Mutating a minibinder against a DUF2314 domain-containing protein

A leucine in a target loop, met by both the first and second helices of the starting binder, is the landmark of this site. The target is a DUF2314 domain-containing protein from Verrucomicrobiota, and the binder has 68 residues, arranged as three helices and a tail.

Target: MSEEKIKAEDEIQVMAIKKDDPSFLEGKAEAHRTIQTFLDIHAEHKENLGVYFAIKMDATDSDGTRHFLWYTFEKEENGKLFAYHYNIPEDLKDFEKIEVDFDKISDWMINDHGYLIGGWSVRLQREKIPESERAEFDESAGIRVYRENNF

Starting binder: MDKEKEELLKILKLLLKKYANKKQLSDEEINEIFKALEKMPEDELKKFLRSLGMFDFNNSPFFIDIDN

Structure prediction before any mutation:
């Protein structure tokens, strides 16, 4: 990929990962196995000002193009999970709560004052970019420490 | 506080946590921002919310899972 394709700031630079990538599938399996830990930490720390909670889901659009998007987690209520879209749309009428579909979850993360918990897909993406770009990646994500995921 | 303002504040508090971690704000700084938001009229809260979205556009590390 050319460096000059990135300088147009109105285009998002994306990394394509095949749907059968073994590391991606392993991370998805770990996120599913450990989702209760995410919920338990949320129930204990949801009022903590510096602890951010997010879930990544498959958001395949109508033309079949797959997107894996982060959603800001809101709550568990009556056995259901709710979240908001990560990016706030320019038109606030599109800003809405969605119900999380367990079958579409591909990751979860908790950012505790810059300490990343979970985030298997974030770690995978970081491993696939050049080492010289990783400091900027960490800063853009607000991550200072990648905690070991040994739940 | 009316229902629409309460919901807007809830959303802003959730999103501000992400922004605060990105900017490495202390808990005290975050709390000051929350207190200021609670005092704002709804139309000013909407402007603040839009400004957060405009600056936080590009945080999706895996956008396409290409099968072809």
């Amino acid at each position: 990929m050319s460096e000059e394709k990135i300088k147009a700031e109105d285009e998002i630079q994306v990394m394509a990962i095949k749907k059968d990538d073994p590391s991606f599938l392993e991370g998805k399996a770990e996120a599913h196995r450990t989702i209760q830990t995410f919920l338990d930490i949320h129930a204990e720390h949801k009022e903590n000002l510096g602890v951010y909670f997010a879930i990544k889901m498959d958001a395949t659009d109508s033309d079949g193009t797959r997107h894996f998007l982060w959603y800001t987690f809101e709550k568990e209520e009556n056995g259901k999970l709710f979240a908001y879209h990560y990016n706030i749309p320019e038109d606030l009428k599109d800003f809405e709560k969605i119900e999380v579909d367990f079958d579409k979850i591909s990751d979860w993360m908790i950012n505790d004052h810059g300490y990343l918990i979970g985030g298997w897909s974030v770690r995978l993406q970081r491993e696939k970019i050049p080492e010289s770009e990783r400091a900027e990646f960490d800063e853009s994500a607000g991550i200072r420490v990648y905690r070991e995921n040994n739940f | 506080m009316d229902k629409e303002k309460e919901e807007l504040l809830k959303i802003l508090k959730l999103l501000l946590k992400k922004y605060a971690n990105k900017k490495q704000l202390s808990d005290e700084e975050i709390n000051e921002i929350f207190k200021a938001l609670e005092k704002m009229p709804e139309d000013e809260l909407k402007k603040f919310l839009r400004s957060l979205g405009m600056f936080d556009f590009n945080n999706s590390p895996f956008f396409i899972d290409i099968d072809n």

The leucine is the target's Leu49, and the site also includes its Tyr52, Tyr84 and Tyr86. All structures and binding effects here are computed, not measured. Each step mutates the baseline, the best design so far, and is compared with it.

1. Aspartate 56 to asparagine with aspartate 65 to glycine comes out behind in the prediction and is dropped. The binder's Asp56 has no lasting contact, but its Asp65 lies against target Lys18 and Phe68. The variant cannot be placed reliably; glycine may remove that packing and loosen the tail.

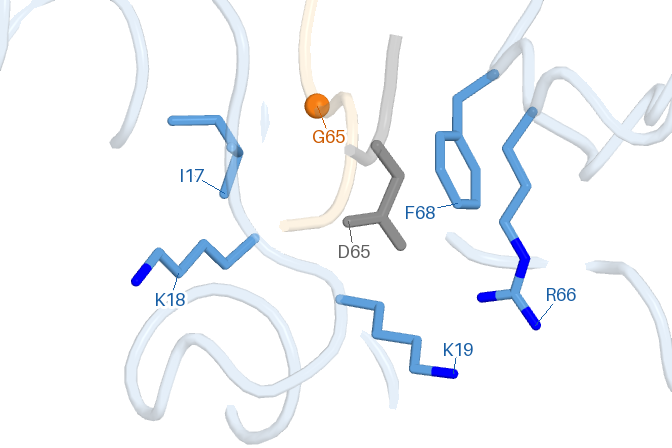
Aspartate 65 (gray) to glycine (orange), overlaid on the earlier pose, near target Lys18 and Phe68 (blue). Here and below, any dashes link polar atoms that lie close in one sampled model; some don't hold up in repeat predictions, and the text doesn't count them.

2. Lysine 18 to threonine with aspartate 27 to valine brings a large predicted loss. In the baseline, which stays, Lys18 rests on target Tyr52 and Tyr86 and hydrogen-bonds to the latter, while Asp27 bonds to target His113. No dependable model results, but threonine probably lacks the reach, and valine's side chain cannot hydrogen-bond.

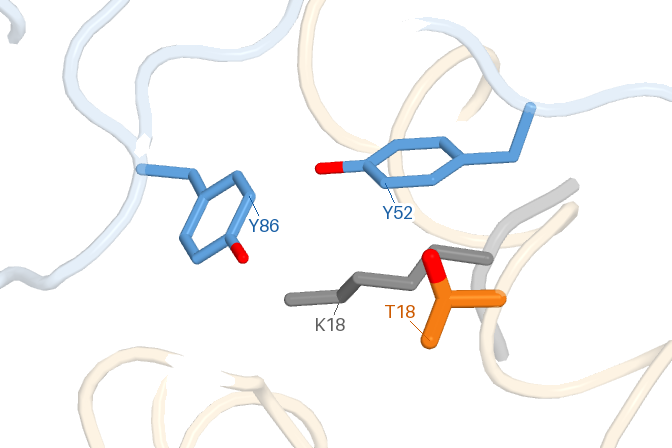
Lysine 18 to threonine, beside target Tyr52 and Tyr86.

3. Asparagine 59 to leucine with isoleucine 66 to glutamine is predicted to boost binding, and both are kept. Where the asparagine only grazes target Tyr86 and Ala141, leucine packs against Met109 and Ala141. Binder position 66 stays peripheral, so the new nonpolar contact is a plausible, though not isolated, cause.

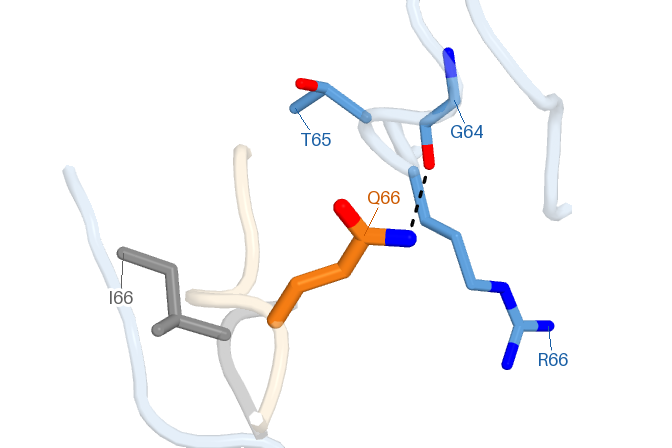
Isoleucine 66 to glutamine near target Arg66, with the old binder overlaid on the new pose.

4. With aspartate 56 to glutamine, predicted binding is weaker, and aspartate stays. Neither side chain makes much contact. Elsewhere some packing is gained, but the binder's Asn21 loses a hydrogen bond to target Asn111, so the effect may be indirect.

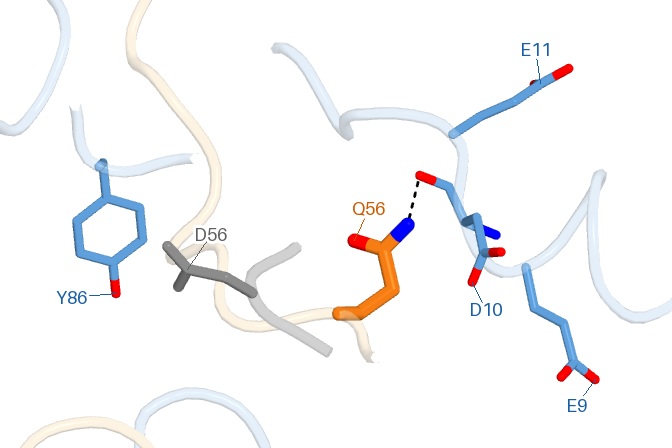
Aspartate 56 to glutamine, with target Glu9, Glu11 and Tyr86.

5. Leucine 14 to arginine, lysine 22 to glutamate and aspartate 27 to asparagine come out far behind in the prediction and are discarded. The leucine sits against target Glu74 and Tyr84, the lysine skims Glu139, and the aspartate bonds to His113. Every mutation alters charge, and with the variant's placement uncertain, none can be singled out.

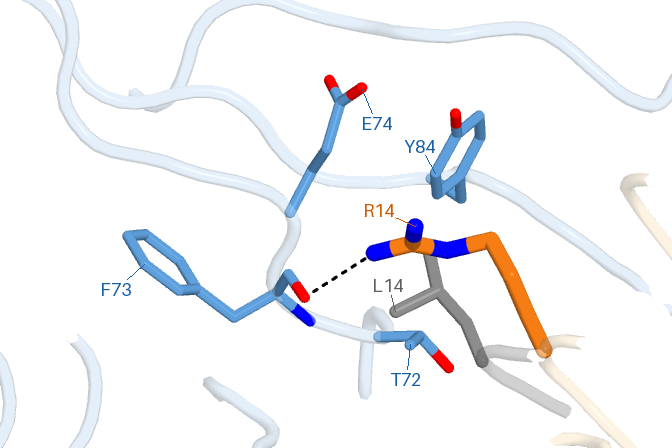
Leucine 14 to arginine, beside target Glu74 and Tyr84.

6. Lysine 10 to proline, asparagine 21 to histidine and glutamine 66 to asparagine are predicted to diminish binding greatly. The baseline stands, with its Lys10 salt-bridged to target Glu74 and its Asn21 hydrogen-bonded to target Asn111. The variant has no trustworthy structure, but proline may distort the first helix, and histidine may not reproduce asparagine's bonds.

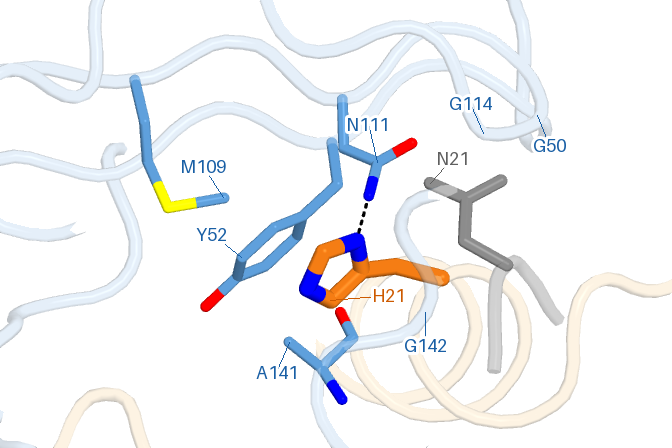
Asparagine 21 to histidine, near target Gly50 and Asn111.

7. Asparagine 21 to serine with phenylalanine 57 to isoleucine gives a large predicted loss and is set aside. The binding geometry is unresolved. Since the phenylalanine only brushes target Asp10, suspicion falls on serine, which may be too short to bond with target Asn111.

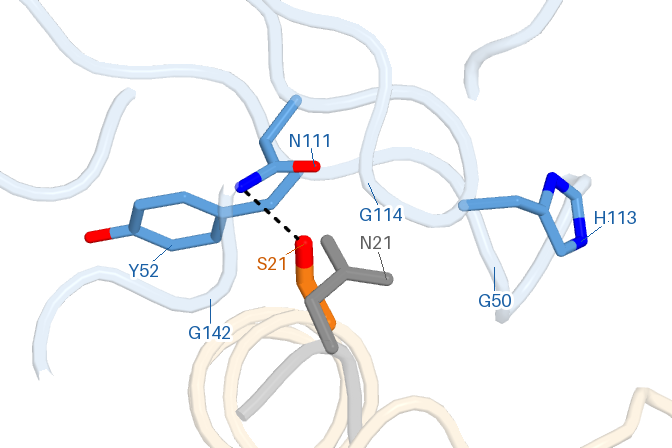
Asparagine 21 to serine, near target Tyr52 and Asn111.

8. Leucine 59 to aspartate, serine 60 to asparagine and isoleucine 64 to lysine leave predicted binding about level and are not adopted. The binder shifts, giving up the leucine's packing and the isoleucine's contacts around target Phe24 and Phe68. Perhaps in compensation, its Phe57 takes over target Met109 and Ala141, and its Asn60 bonds to target Ser140.

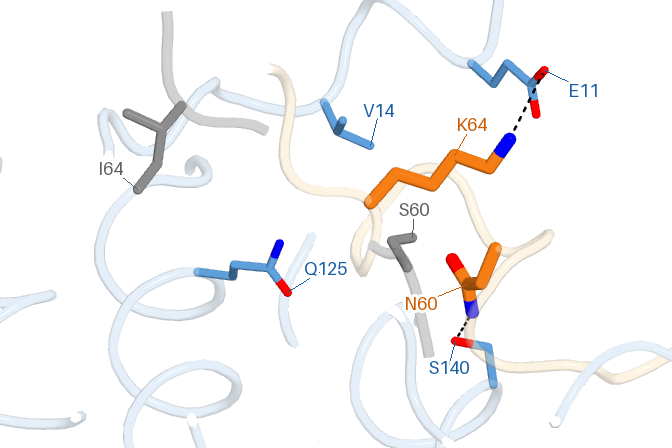
Isoleucine 64 to lysine and serine 60 to asparagine near target Val14 and Ser140, with the old binder overlaid on the new pose.

9. With asparagine 31 to arginine, the modelled interface improves, giving a new baseline. Asparagine hardly reaches target Leu49, whereas arginine lies against it, presumably using the hydrocarbon stretch of its long side chain. The binder also gains packing against target Ser140 and Thr65.

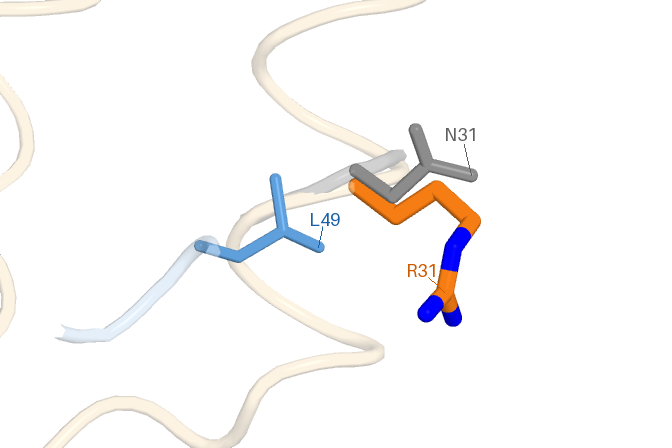
Asparagine 31 to arginine, beside target Leu49.

10. Asparagine 21 to aspartate with leucine 52 to valine makes predicted binding far weaker, and neither is kept. The leucine has no persistent contact, but the asparagine bonds to target Asn111 and the backbone of Gly50. No clear binding mode emerges; aspartate's inability to donate a side-chain hydrogen bond is a likely reason.

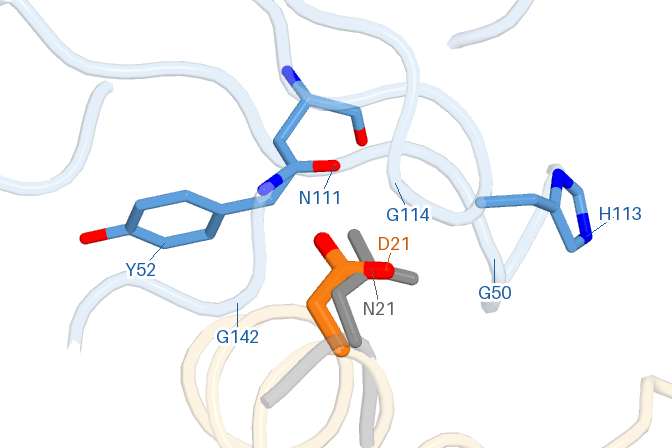
Asparagine 21 to aspartate, near target Gly50 and Asn111.

11. Phenylalanine 55 to tyrosine, asparagine 58 to glutamate and asparagine 68 to glutamine leave the prediction essentially unchanged, so the baseline holds. These positions make little or no contact before or after. The tail loses a backbone hydrogen bond to target Met15 at no evident cost.

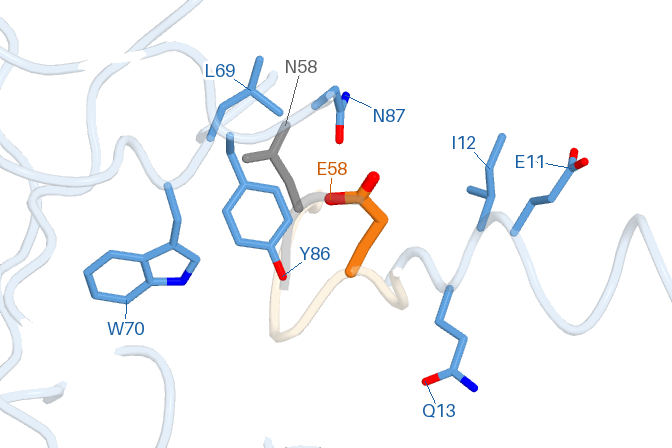
Asparagine 58 to glutamate, with target Ile12, Trp70 and Tyr86.

12. Leucine 15 to glutamine, phenylalanine 57 to arginine and phenylalanine 63 to isoleucine come out ahead in the prediction and are carried forward. Glutamine replaces packing against target Thr72 with hydrogen bonds to it and to the His85 backbone, and binder Lys18 gains one to the backbone of target Tyr86. These may outweigh the contacts surrendered with the phenylalanines, including backbone bonds to target Met15 and Ile17.

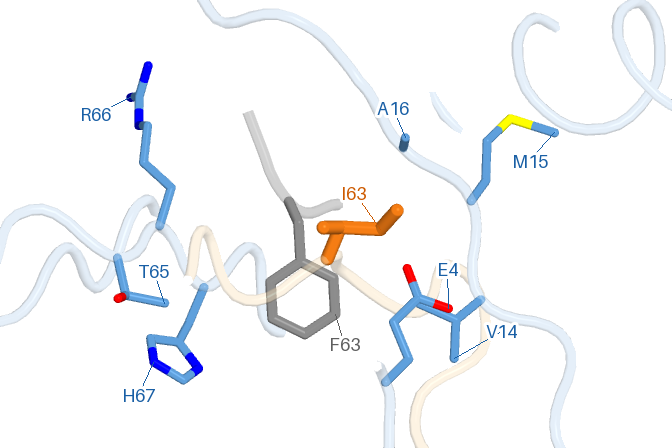
Phenylalanine 63 to isoleucine, with target Val14, Met15 and His67.

13. Glutamate 7 to lysine, isoleucine 30 to alanine and serine 60 to asparagine yield a predicted gain and join the baseline. Their own contacts do not explain it: a hydrogen bond to target Tyr84 disappears, alanine still meets Leu49, and asparagine touches little. Elsewhere, binder Lys10 loses its salt bridge, while Lys13 forms one with target Glu47 and reaches Leu49.

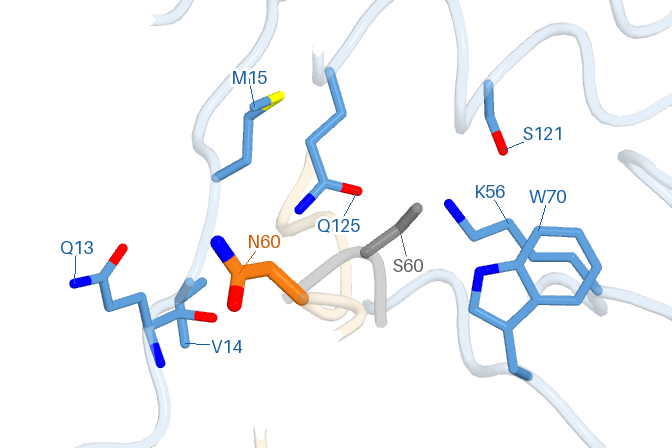
Serine 60 to asparagine, with target Gln13 and Gln125.

14. After lysine 13 to phenylalanine and arginine 50 to leucine, predicted binding is stronger, and both are retained. Phenylalanine trades the salt bridge for packing against target Glu47 while still covering Leu49. Leucine keeps arginine's contact with target Leu92 and adds Glu90. Both target leucines may prefer a nonpolar neighbor.

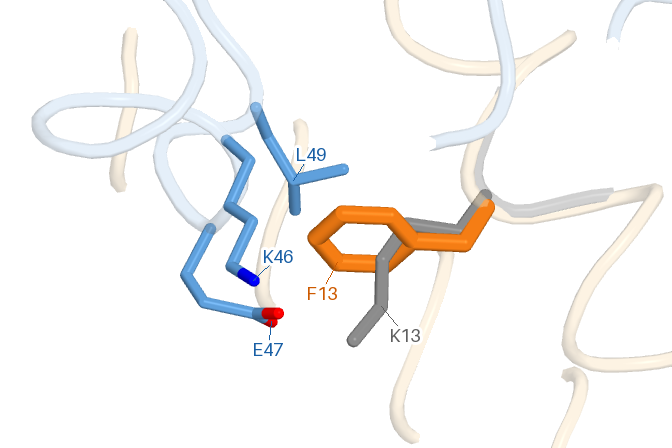
Lysine 13 to phenylalanine, beside target Glu47 and Leu49.

15. With lysine 18 to leucine, arginine 57 to lysine and isoleucine 64 to lysine, the modelled interface deteriorates, so the baseline remains. Leucine keeps the packing against target Tyr52 and Tyr86 but lacks the bond to the Tyr86 backbone, a possible cause. Binder Asn60 also loses its bond to target Asn87.

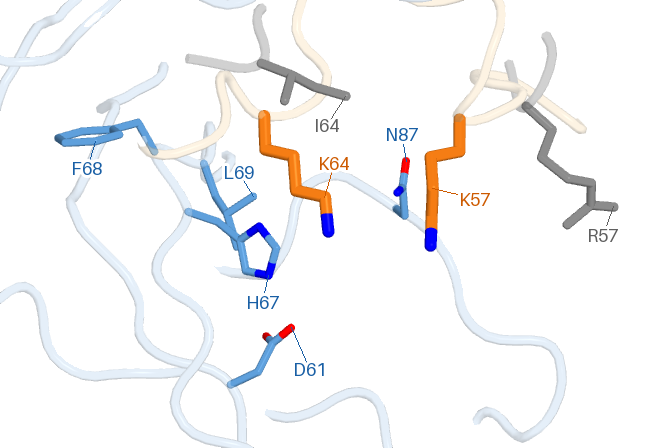
Isoleucine 64 and arginine 57 to lysine near target His67 and Asn87, with the old binder overlaid on the new pose.

16. Glutamate 4 to methionine with lysine 18 to leucine is predicted to diminish binding and is dropped. Methionine finds target Leu92 and Lys93, but the binder shifts, and its Leu18 retains only target Tyr52. Both variants with this leucine lose hydrogen bonding to target Tyr86, suggesting that lysine's amino group matters.

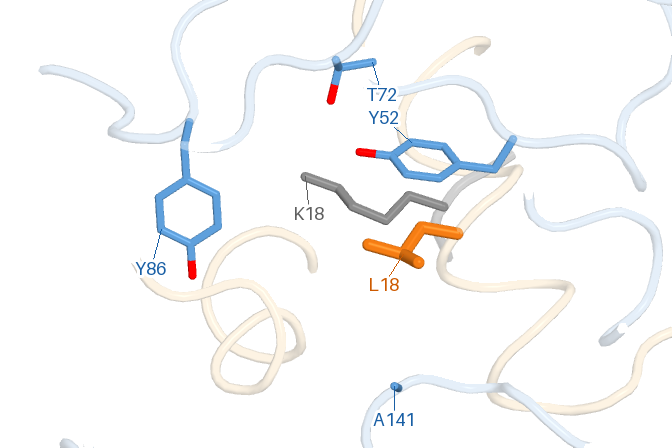
Lysine 18 to leucine, beside target Tyr52 and Tyr86.

17. Lysine 17 to glutamate with leucine 50 to isoleucine falls far behind in the prediction and is rejected. The lysine hydrogen-bonds to the backbone of target Lys46, Asn48 and Val51. Although the variant cannot be positioned with confidence, a carboxylate facing those carbonyls seems more disruptive than a reshaped side chain against target Leu92.

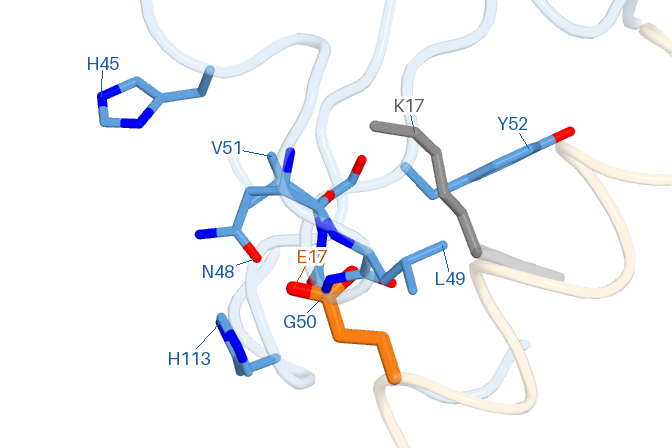
Lysine 17 to glutamate, overlaid on the earlier pose, near target Asn48, Leu49 and Val51.

18. Isoleucine 11 to glutamine with leucine 14 to alanine causes a large predicted loss, leaving the baseline intact. Glutamine still meets target Tyr84 and Phe95, but brings a polar amide to these rings. Alanine keeps target Tyr84 and loses Thr72 and Glu74. Both probably reduce nonpolar burial.

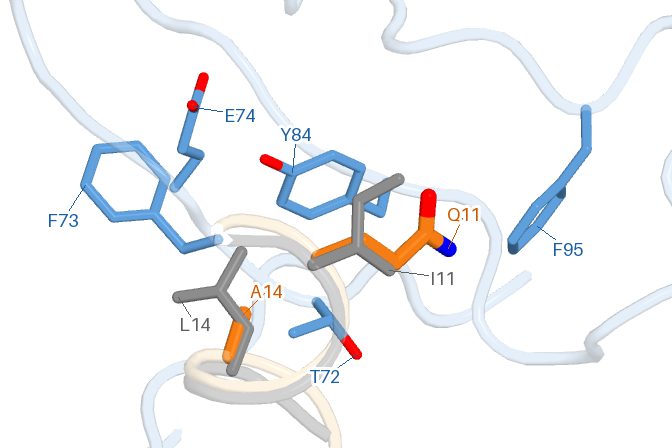
Leucine 14 to alanine and isoleucine 11 to glutamine, with target Thr72, Tyr84 and Phe95.

19. With leucine 14 to tyrosine, predicted binding is far weaker, and leucine stays. Both side chains contact target Thr72, Glu74 and Tyr84, but binder Ile11 now loses Tyr84, and hydrogen bonds to target Tyr86 and Asn87 disappear. The larger ring may push the helix out of place.

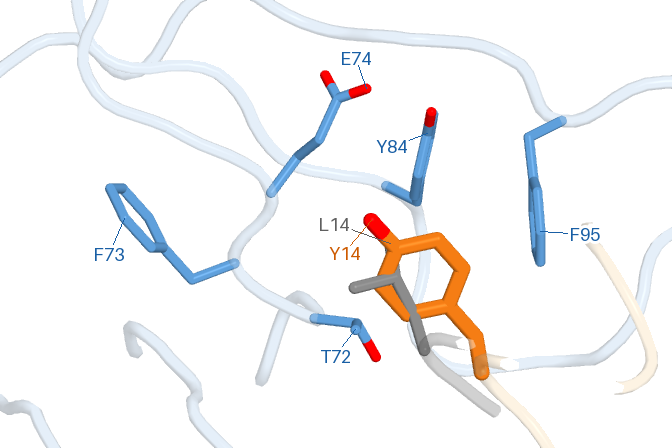
Leucine 14 to tyrosine, with target Thr72, Glu74 and Tyr84.

The best design is that of step 14, which also carries the mutations of steps 3, 9, 12 and 13. It comes out far ahead of the start in the prediction, with a confidently modelled interface.

Final binder: MDKEKEKLLKILFLQLKKYANKKQLSDEEAREIFKALEKMPEDELKKFLLSLGMFDRNLNPFIIDQDN

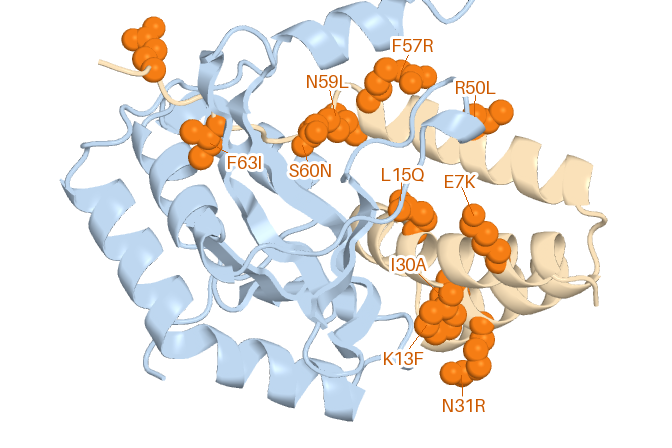
The final complex, with the target pale blue, the binder pale orange and mutated side chains as orange spheres.

The predictions favor a binder whose first helix carries the interface. They favor aliphatic residues at binder positions 11 and 14 against target Tyr84, lysines at 17 and 18 that both pack and bond to the target's backbone, and asparagine at 21 facing target Asn111. Nonpolar surface appears to suit target Leu49, as binder Phe13 offers, and target Leu92, as binder Leu50 offers. Arginine is favored over asparagine at binder position 31, and much of the tail tolerates change.

The clearest things to avoid in the binder are tyrosine at 14 and glutamine at 56, each tested alone. Combined mutations also argue against shrinking Leu14, making Ile11 polar, placing proline in the first helix or glycine at 65, and replacing Lys17, Lys18, Asn21 or Asp27.